Scientist: The target is the CRISPR type III-B/RAMP module-associated protein Cmr5 from Methylacidiphilum: MDNLEILRAKHALKKAEGLKKESVNRLPGLIVSNGLLATLAFVCEEKPEREPLKIAMDAVAEYLSKRNILKDIKENNNAAKEMLHQLITKGSSLDLQQATYETLKYLAYLKRFSEKKSSSS

The starting nanobody, numbered sequentially, is: QVQLQESGGGLVQAGGSLRLSCAASGRTFSEYDVGWFRQAPGKEREFVTAISWDGGSTNYADSVKGRFTISRDNAKNTAYLQMNSLKPEDTAVYYCAGLVVLGGRGRRYVLYWGQGTQVTVSS

The predicted pose of the binder on its target:
Amino acid sequence: MDNLEILRAKHALKKAEGLKKESVNRLPGLIVSNGLLATLAFVCEEKPEREPLKIAMDAVAEYLSKRNILKDIKENNNAAKEMLHQLITKGSSLDLQQATYETLKYLAYLKRFSEKKSSSS
Amino acid sequence: QVQLQESGGGLVQAGGSLRLSCAASGRTFSEYDVGWFRQAPGKEREFVTAISWDGGSTNYADSVKGRFTISRDNAKNTAYLQMNSLKPEDTAVYYCAGLVVLGGRGRRYVLYWGQGTQVTVSS
């Protein structure tokens, strides 16, 4: 049995380096209030103020690909858009529930490691 | 992932017609709704029309109803805007957009914008 907390923590630690604490902190609330799909669509709109949120969701998409919840997500600036595409076109309601659960679990680690980096200044 | 290129803009006299095309490259064009937006000088970009991914549903701004028709040909990865009975107030840059529509009320999220094509309607 894989230790998912270790896998989440390892990936999140690598990705936290370039993330804004304030953006990572907003994502769980957006997902709980509006759902994963609407949150993805919102952060993927091409607006400069949303770019930090999208970058955090790029990290989520890459993690979910390593978990085989999503497939063939490349480490690039399109990962969140690809996540949205896969969930809309090929996801079942169970797949969406799994993706939402795993996103929130991963974001908890991403938030924790982003706060640690910010406090070091 | 999706690149959009508009064509067919130009100068036309009031009462005339134009047909805009939006050619898409990349994957999954048939999996996105397509919209047209326009931006007149000094104004915010505004919604004109949209067509669902399968062509089964269309929506029009009140200002263009009965004059404009949106269509799509998924085999050619192209959407069209037929603009009839053009008025000087239709003068704008017209943008094609790749959309997703979510929620029970159908909120639109624009994921991809085209480069825009100028339409100028002279009196």

Colleague: All structures and effects on binding here are computed predictions, untested by experiment.

Scientist: Is binding enhanced by changing the nanobody's T to G at position 28, Y to F at 109 and V to P at 110?

Colleague: No, predicted binding is diminished. Originally, T28 in CDR1 rests on target H85, while in CDR3, Y109 lies against target A41, F42 and E45, and V110 makes a backbone hydrogen bond to E45. The variant has no reliable pose. Proline lacks a backbone NH and might break that bond, but any of the replacements could be responsible.

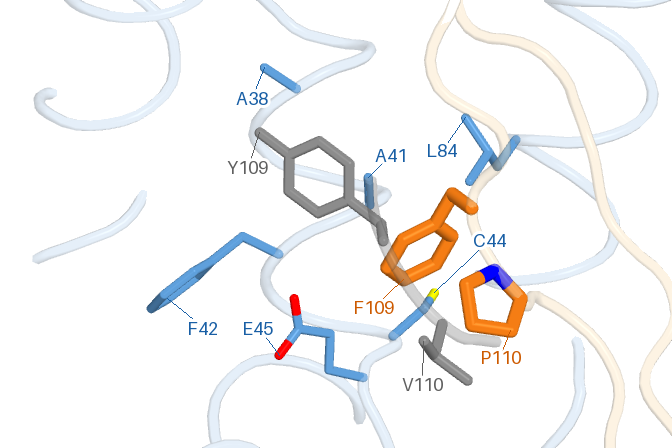
Binder Y to F at position 109 and V to P at 110, with old side chains gray, new ones orange, and target residues including A41, F42 and E45 blue. Only one of the repeated predictions is pictured each time, with dashes for its possible hydrogen bonds; only those that persist from model to model count as bonds in the text.

Scientist: Should Y to E at position 109 and L to I at 111 go into affinity maturation?

Colleague: No, they are predicted to undermine binding. Binder L111 touches target L84 and makes a backbone hydrogen bond to K81. The variant's placement is uncertain, but glutamate removes the ring at 109 and could repel target E45.

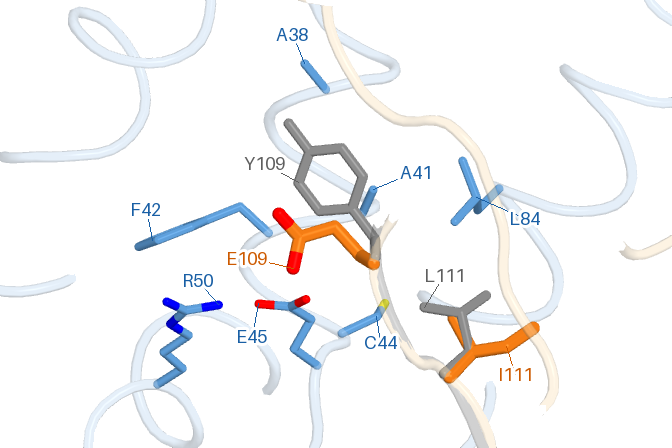
Binder Y to E at position 109 and L to I at 111, overlaid on the earlier pose near target F42, E45 and L84.

Scientist: How would you describe the impact of D to A at position 33, W to G at 53 and Y to F at 112?

Colleague: Positive, by prediction, so this becomes the working design. Binder positions 33 in CDR1 and 53 in CDR2 have no stable target contact before or after, and either ring at 112 in CDR3 leans on target K81. The contacts don't explain the gain.

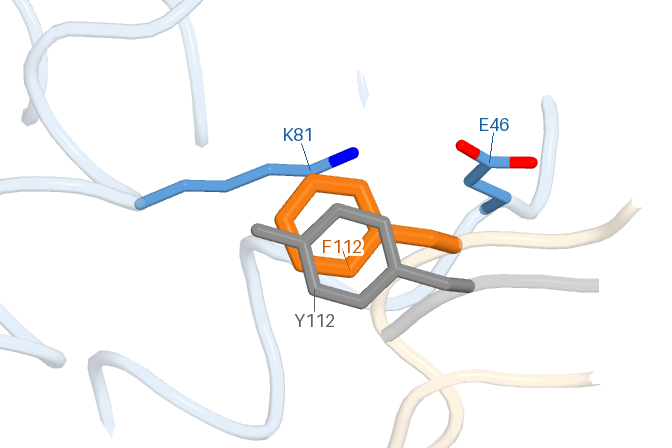
Binder Y to F at position 112, beside target E46 and K81.

Scientist: How would you classify E to K at position 31 with R to Q at 108?

Colleague: Neutral in the predictions, so neither is kept. Lysine retains contact with target T89 but loses glutamate's hydrogen bond and packing with H85. Either residue at 108 only grazes target E45. Binder Y32 and L102 gain contacts while V100 and F112 lose theirs, perhaps balancing out.

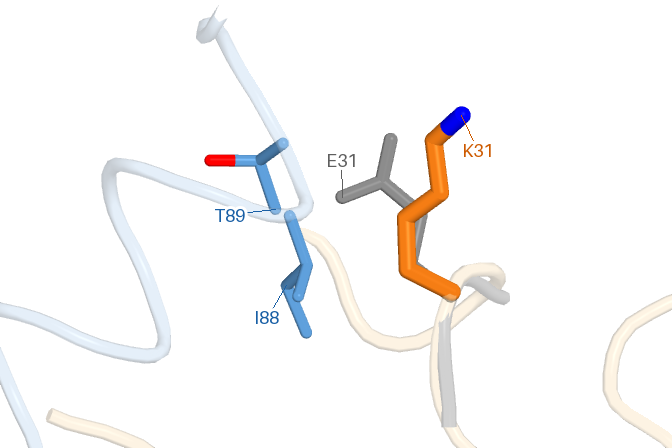
Binder E to K at position 31 near target I88 and T89, with the old binder overlaid on the new pose.

Scientist: Is V to K at position 110 with F to Y at 112 harmful or helpful?

Colleague: Neither, as modeled, and the working design stays. Valine only brushes the target, whereas lysine forms a salt bridge with its E46. However, the pose differs and binder residue 112 leaves target K81, which may offset the bridge.

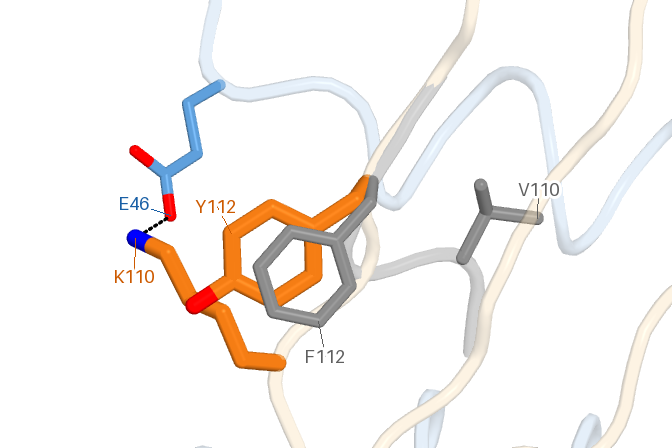
Binder V to K at position 110 and F to Y at 112 near target E46, with the old binder overlaid on the new pose.

Scientist: Is binding enhanced by G to P at position 104 with F to Y at 112?

Colleague: Yes, predicted binding is enhanced, and both are carried forward. Position 104 has no lasting target contact either way, and 112 stays against target K81. Binder V110 regains its original backbone hydrogen bond to target E45. Proline may stiffen CDR3 usefully, though neither replacement is tested alone.

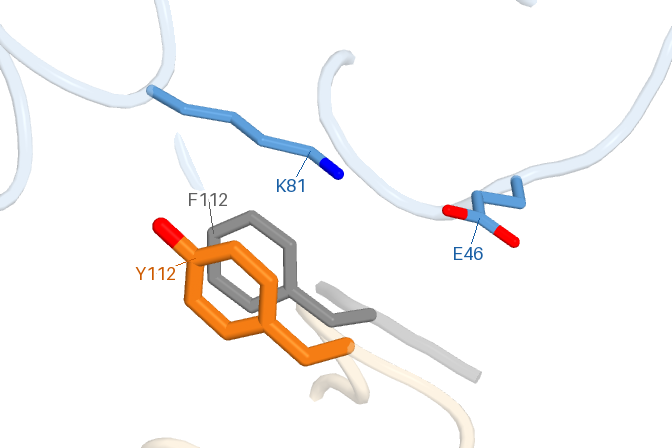
Binder F to Y at position 112, beside target E46 and K81.

Scientist: Should E to R at position 31 and Y to W at 32 go forward?

Colleague: Yes, they are predicted to boost binding greatly and join the working design. Arginine gives up glutamate's hydrogen bond to target H85 and contact with T89, but still lies against H85 and forms a salt bridge with E82. Where tyrosine only skims H85, the broader tryptophan covers target L84 and H85. Binder V110 trades its bond to target E45 for a backbone-to-backbone bond with E46, which framework residue W113 also touches and hydrogen-bonds. Charge pairing and fuller packing plausibly both contribute.

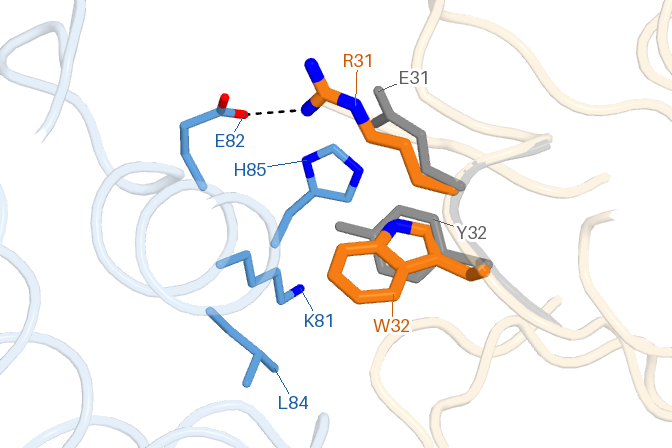
Binder E to R at position 31 and Y to W at 32 near target E82, L84 and H85, with the old binder overlaid on the new pose.

Scientist: What is the impact of L to I at position 102, Y to G at 109 and L to R at 111?

Colleague: Strongly negative, by prediction, with no dependable pose. In the working design, L102 meets target L37, and L111 meets target C44 and bonds to K81. Glycine removes the packing surface at 109, and arginine may sit poorly near the positive K81, but these effects can't be separated.

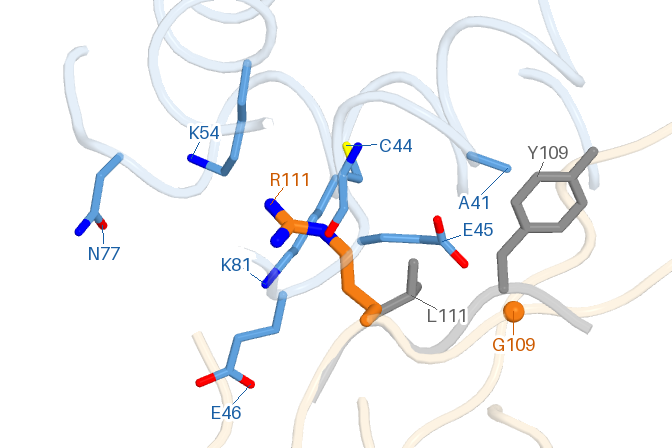
Binder Y to G at position 109 and L to R at 111, overlaid on the earlier pose near target A41, C44 and K81.

Scientist: Classify the variant with Y to H at both positions 109 and 112.

Colleague: Sharply affinity-reducing, as modeled. Binder H109 keeps target A41 and E45 and adds a hydrogen bond to E45, but loses F42. Binder H112 keeps target K81 but loses the working design's hydrogen bond to N78. Although binder R31 also gains a bond to target H85, new polar contacts apparently can't replace the tyrosines' reach.

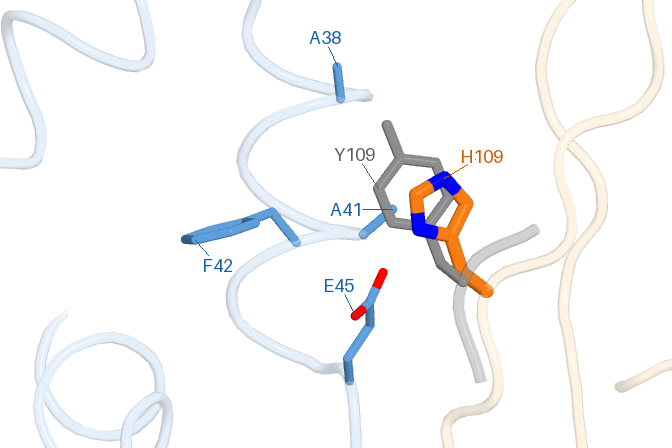
Binder Y to H at position 109, among target A38, A41, F42 and E45.

Scientist: Is V to T at position 100 with R to S at 107 harmful or helpful?

Colleague: Very harmful, the predictions suggest. Binder V100 only lightly contacts target A41, L84 and I88, as binder R107 does E45, yet the variant has no trustworthy pose. Such light contacts explain little, though threonine's hydroxyl may be unwelcome beside that nonpolar patch.

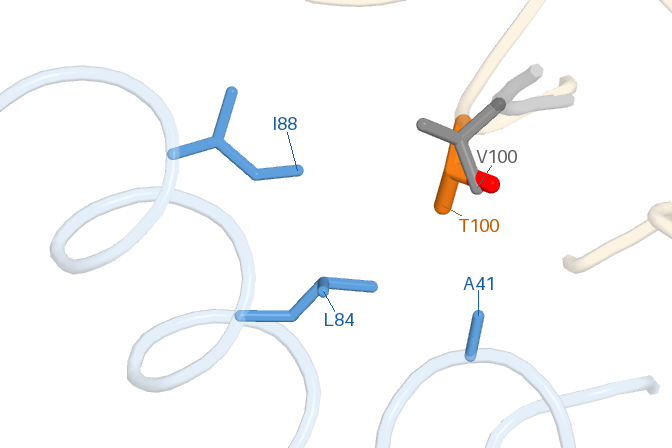
Binder V to T at position 100, overlaid on the earlier pose near target A41, L84 and I88.

Scientist: Is binding enhanced by L to F at position 102, R to Q at 107 and Y to K at 112?

Colleague: No, predicted binding is greatly diminished, and the variant can't be placed reliably. Phenylalanine may crowd target L37, glutamine removes a positive charge near target E45, and lysine puts a like charge where tyrosine rests on target K81. Any of these could matter.

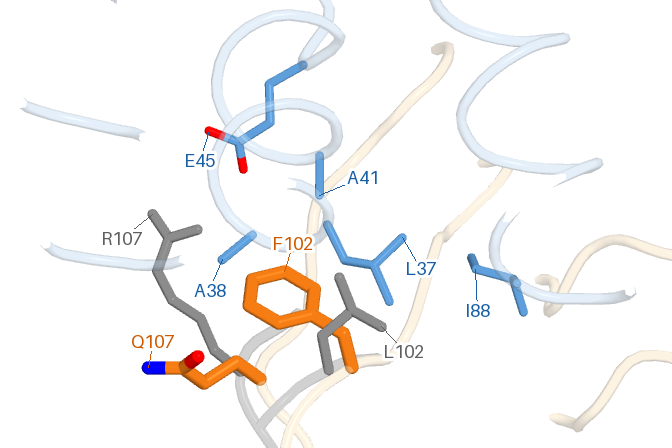
Binder L to F at position 102 and R to Q at 107, overlaid on the earlier pose near target L37 and E45.

Scientist: Should W to Y at position 32 and V to N at 101 go into affinity maturation?

Colleague: No, they are expected to undermine binding severely. Tyrosine touches and hydrogen-bonds target H85 but loses L84, while neither residue at 101 holds a target contact. The pose shifts, and despite some new contacts, binder R31 loses its salt bridge and V110 its backbone pairing. Tryptophan may help hold that arrangement, or V101 may shape CDR3.

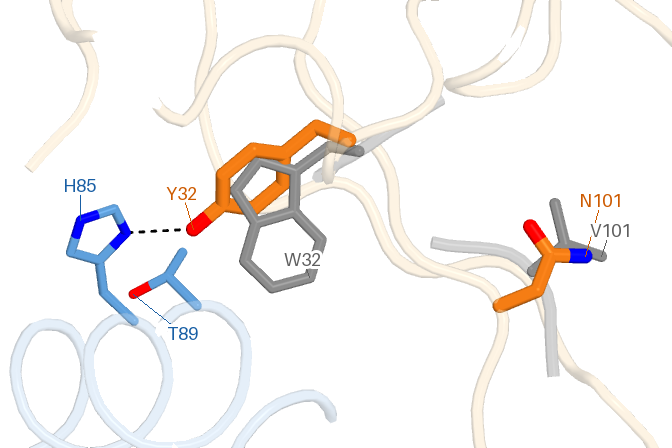
Binder W to Y at position 32 and V to N at 101 near target H85 and T89, with the old binder overlaid on the new pose.

Scientist: How would you describe W to Y at position 32 with G to L at 106 and R to I at 108?

Colleague: Negative for predicted binding. Tyrosine gives up target L84 and H85 and merely brushes K81. Binder position 106 still lacks stable contact, and 108 still grazes target E45. Lost packing at 32 is a plausible cause, despite added contacts from binder R31 and L102.

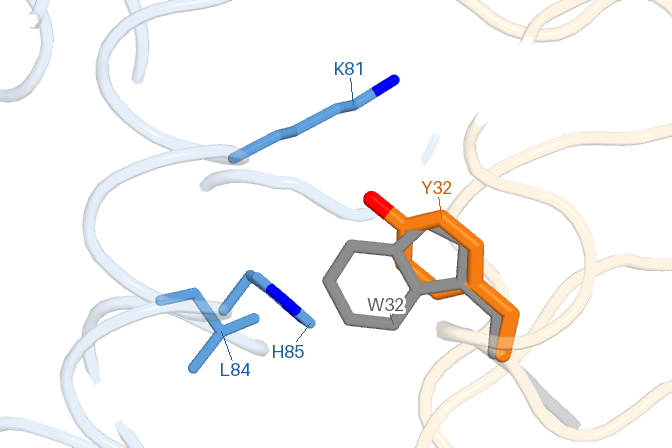
Binder W to Y at position 32, beside target K81, L84 and H85.

Scientist: How would you classify R to D at position 31, W to Y at 32 and V to L at 100?

Colleague: Affinity-reducing, by prediction. Aspartate touches target H85 and T89 but can't pair with the negative E82. Tyrosine moves to target I88, and the binder's bonds to E46 disappear. Leucine meets target L84 and I88 more fully than valine, apparently without making up the difference.

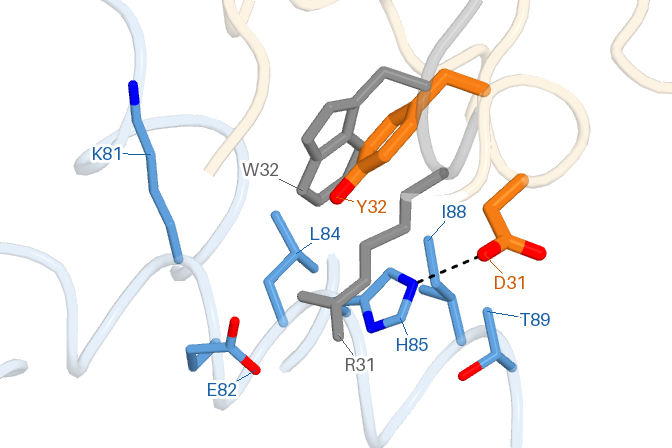
Binder R to D at position 31 and W to Y at 32, near target E82, H85, I88 and T89.

Scientist: Is Y to W at position 109 with L to R at 111 harmful or helpful?

Colleague: Very harmful, as computed, with no credible pose. Tryptophan may be too bulky for tyrosine's place against target A41, F42 and E45, or arginine may not suit leucine's place by C44 and K81.

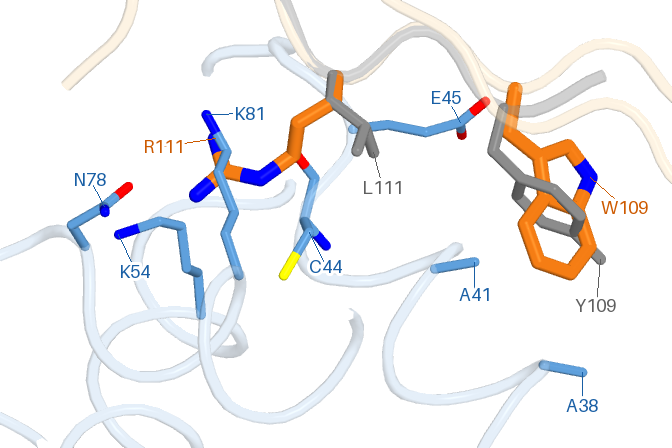
Binder Y to W at position 109 and L to R at 111, overlaid on the earlier pose near target A41, C44, E45 and K81.

Scientist: Which design is best overall?

Colleague: The one with E to R at position 31, Y to W at 32, D to A at 33, W to G at 53 and G to P at 104. It is predicted to bind far better than the start, with moderate confidence in its interface: QVQLQESGGGLVQAGGSLRLSCAASGRTFSRWAVGWFRQAPGKEREFVTAISGDGGSTNYADSVKGRFTISRDNAKNTAYLQMNSLKPEDTAVYYCAGLVVLGPRGRRYVLYWGQGTQVTVSS

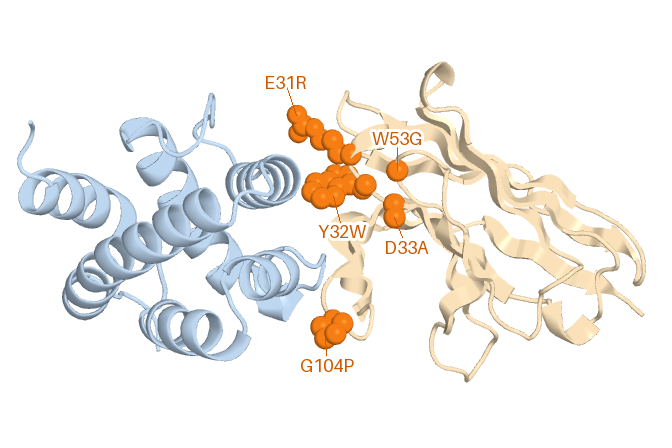
The final complex, with the target pale blue, the binder pale orange and side chains that differ from the start as orange spheres.

Scientist: What does this target want from a binder?

Colleague: In CDR1, the predictions favor a positive side chain at 31 facing target E82, together with a broad aromatic at 32 over L84 and H85. In CDR3, they favor leucines at 102 and 111 against target L37 and C44, tyrosine at 109 across A41, F42 and E45, and tyrosine at 112 reaching N78 and K81. Backbone hydrogen bonds join binder V110 and W113 to target E46.

They disfavor variants that replace Y109, shrink W32, make 100 polar, or put a positive charge at 111 or 112 near target K81. Those replacements always come with others, so each warning is an inference.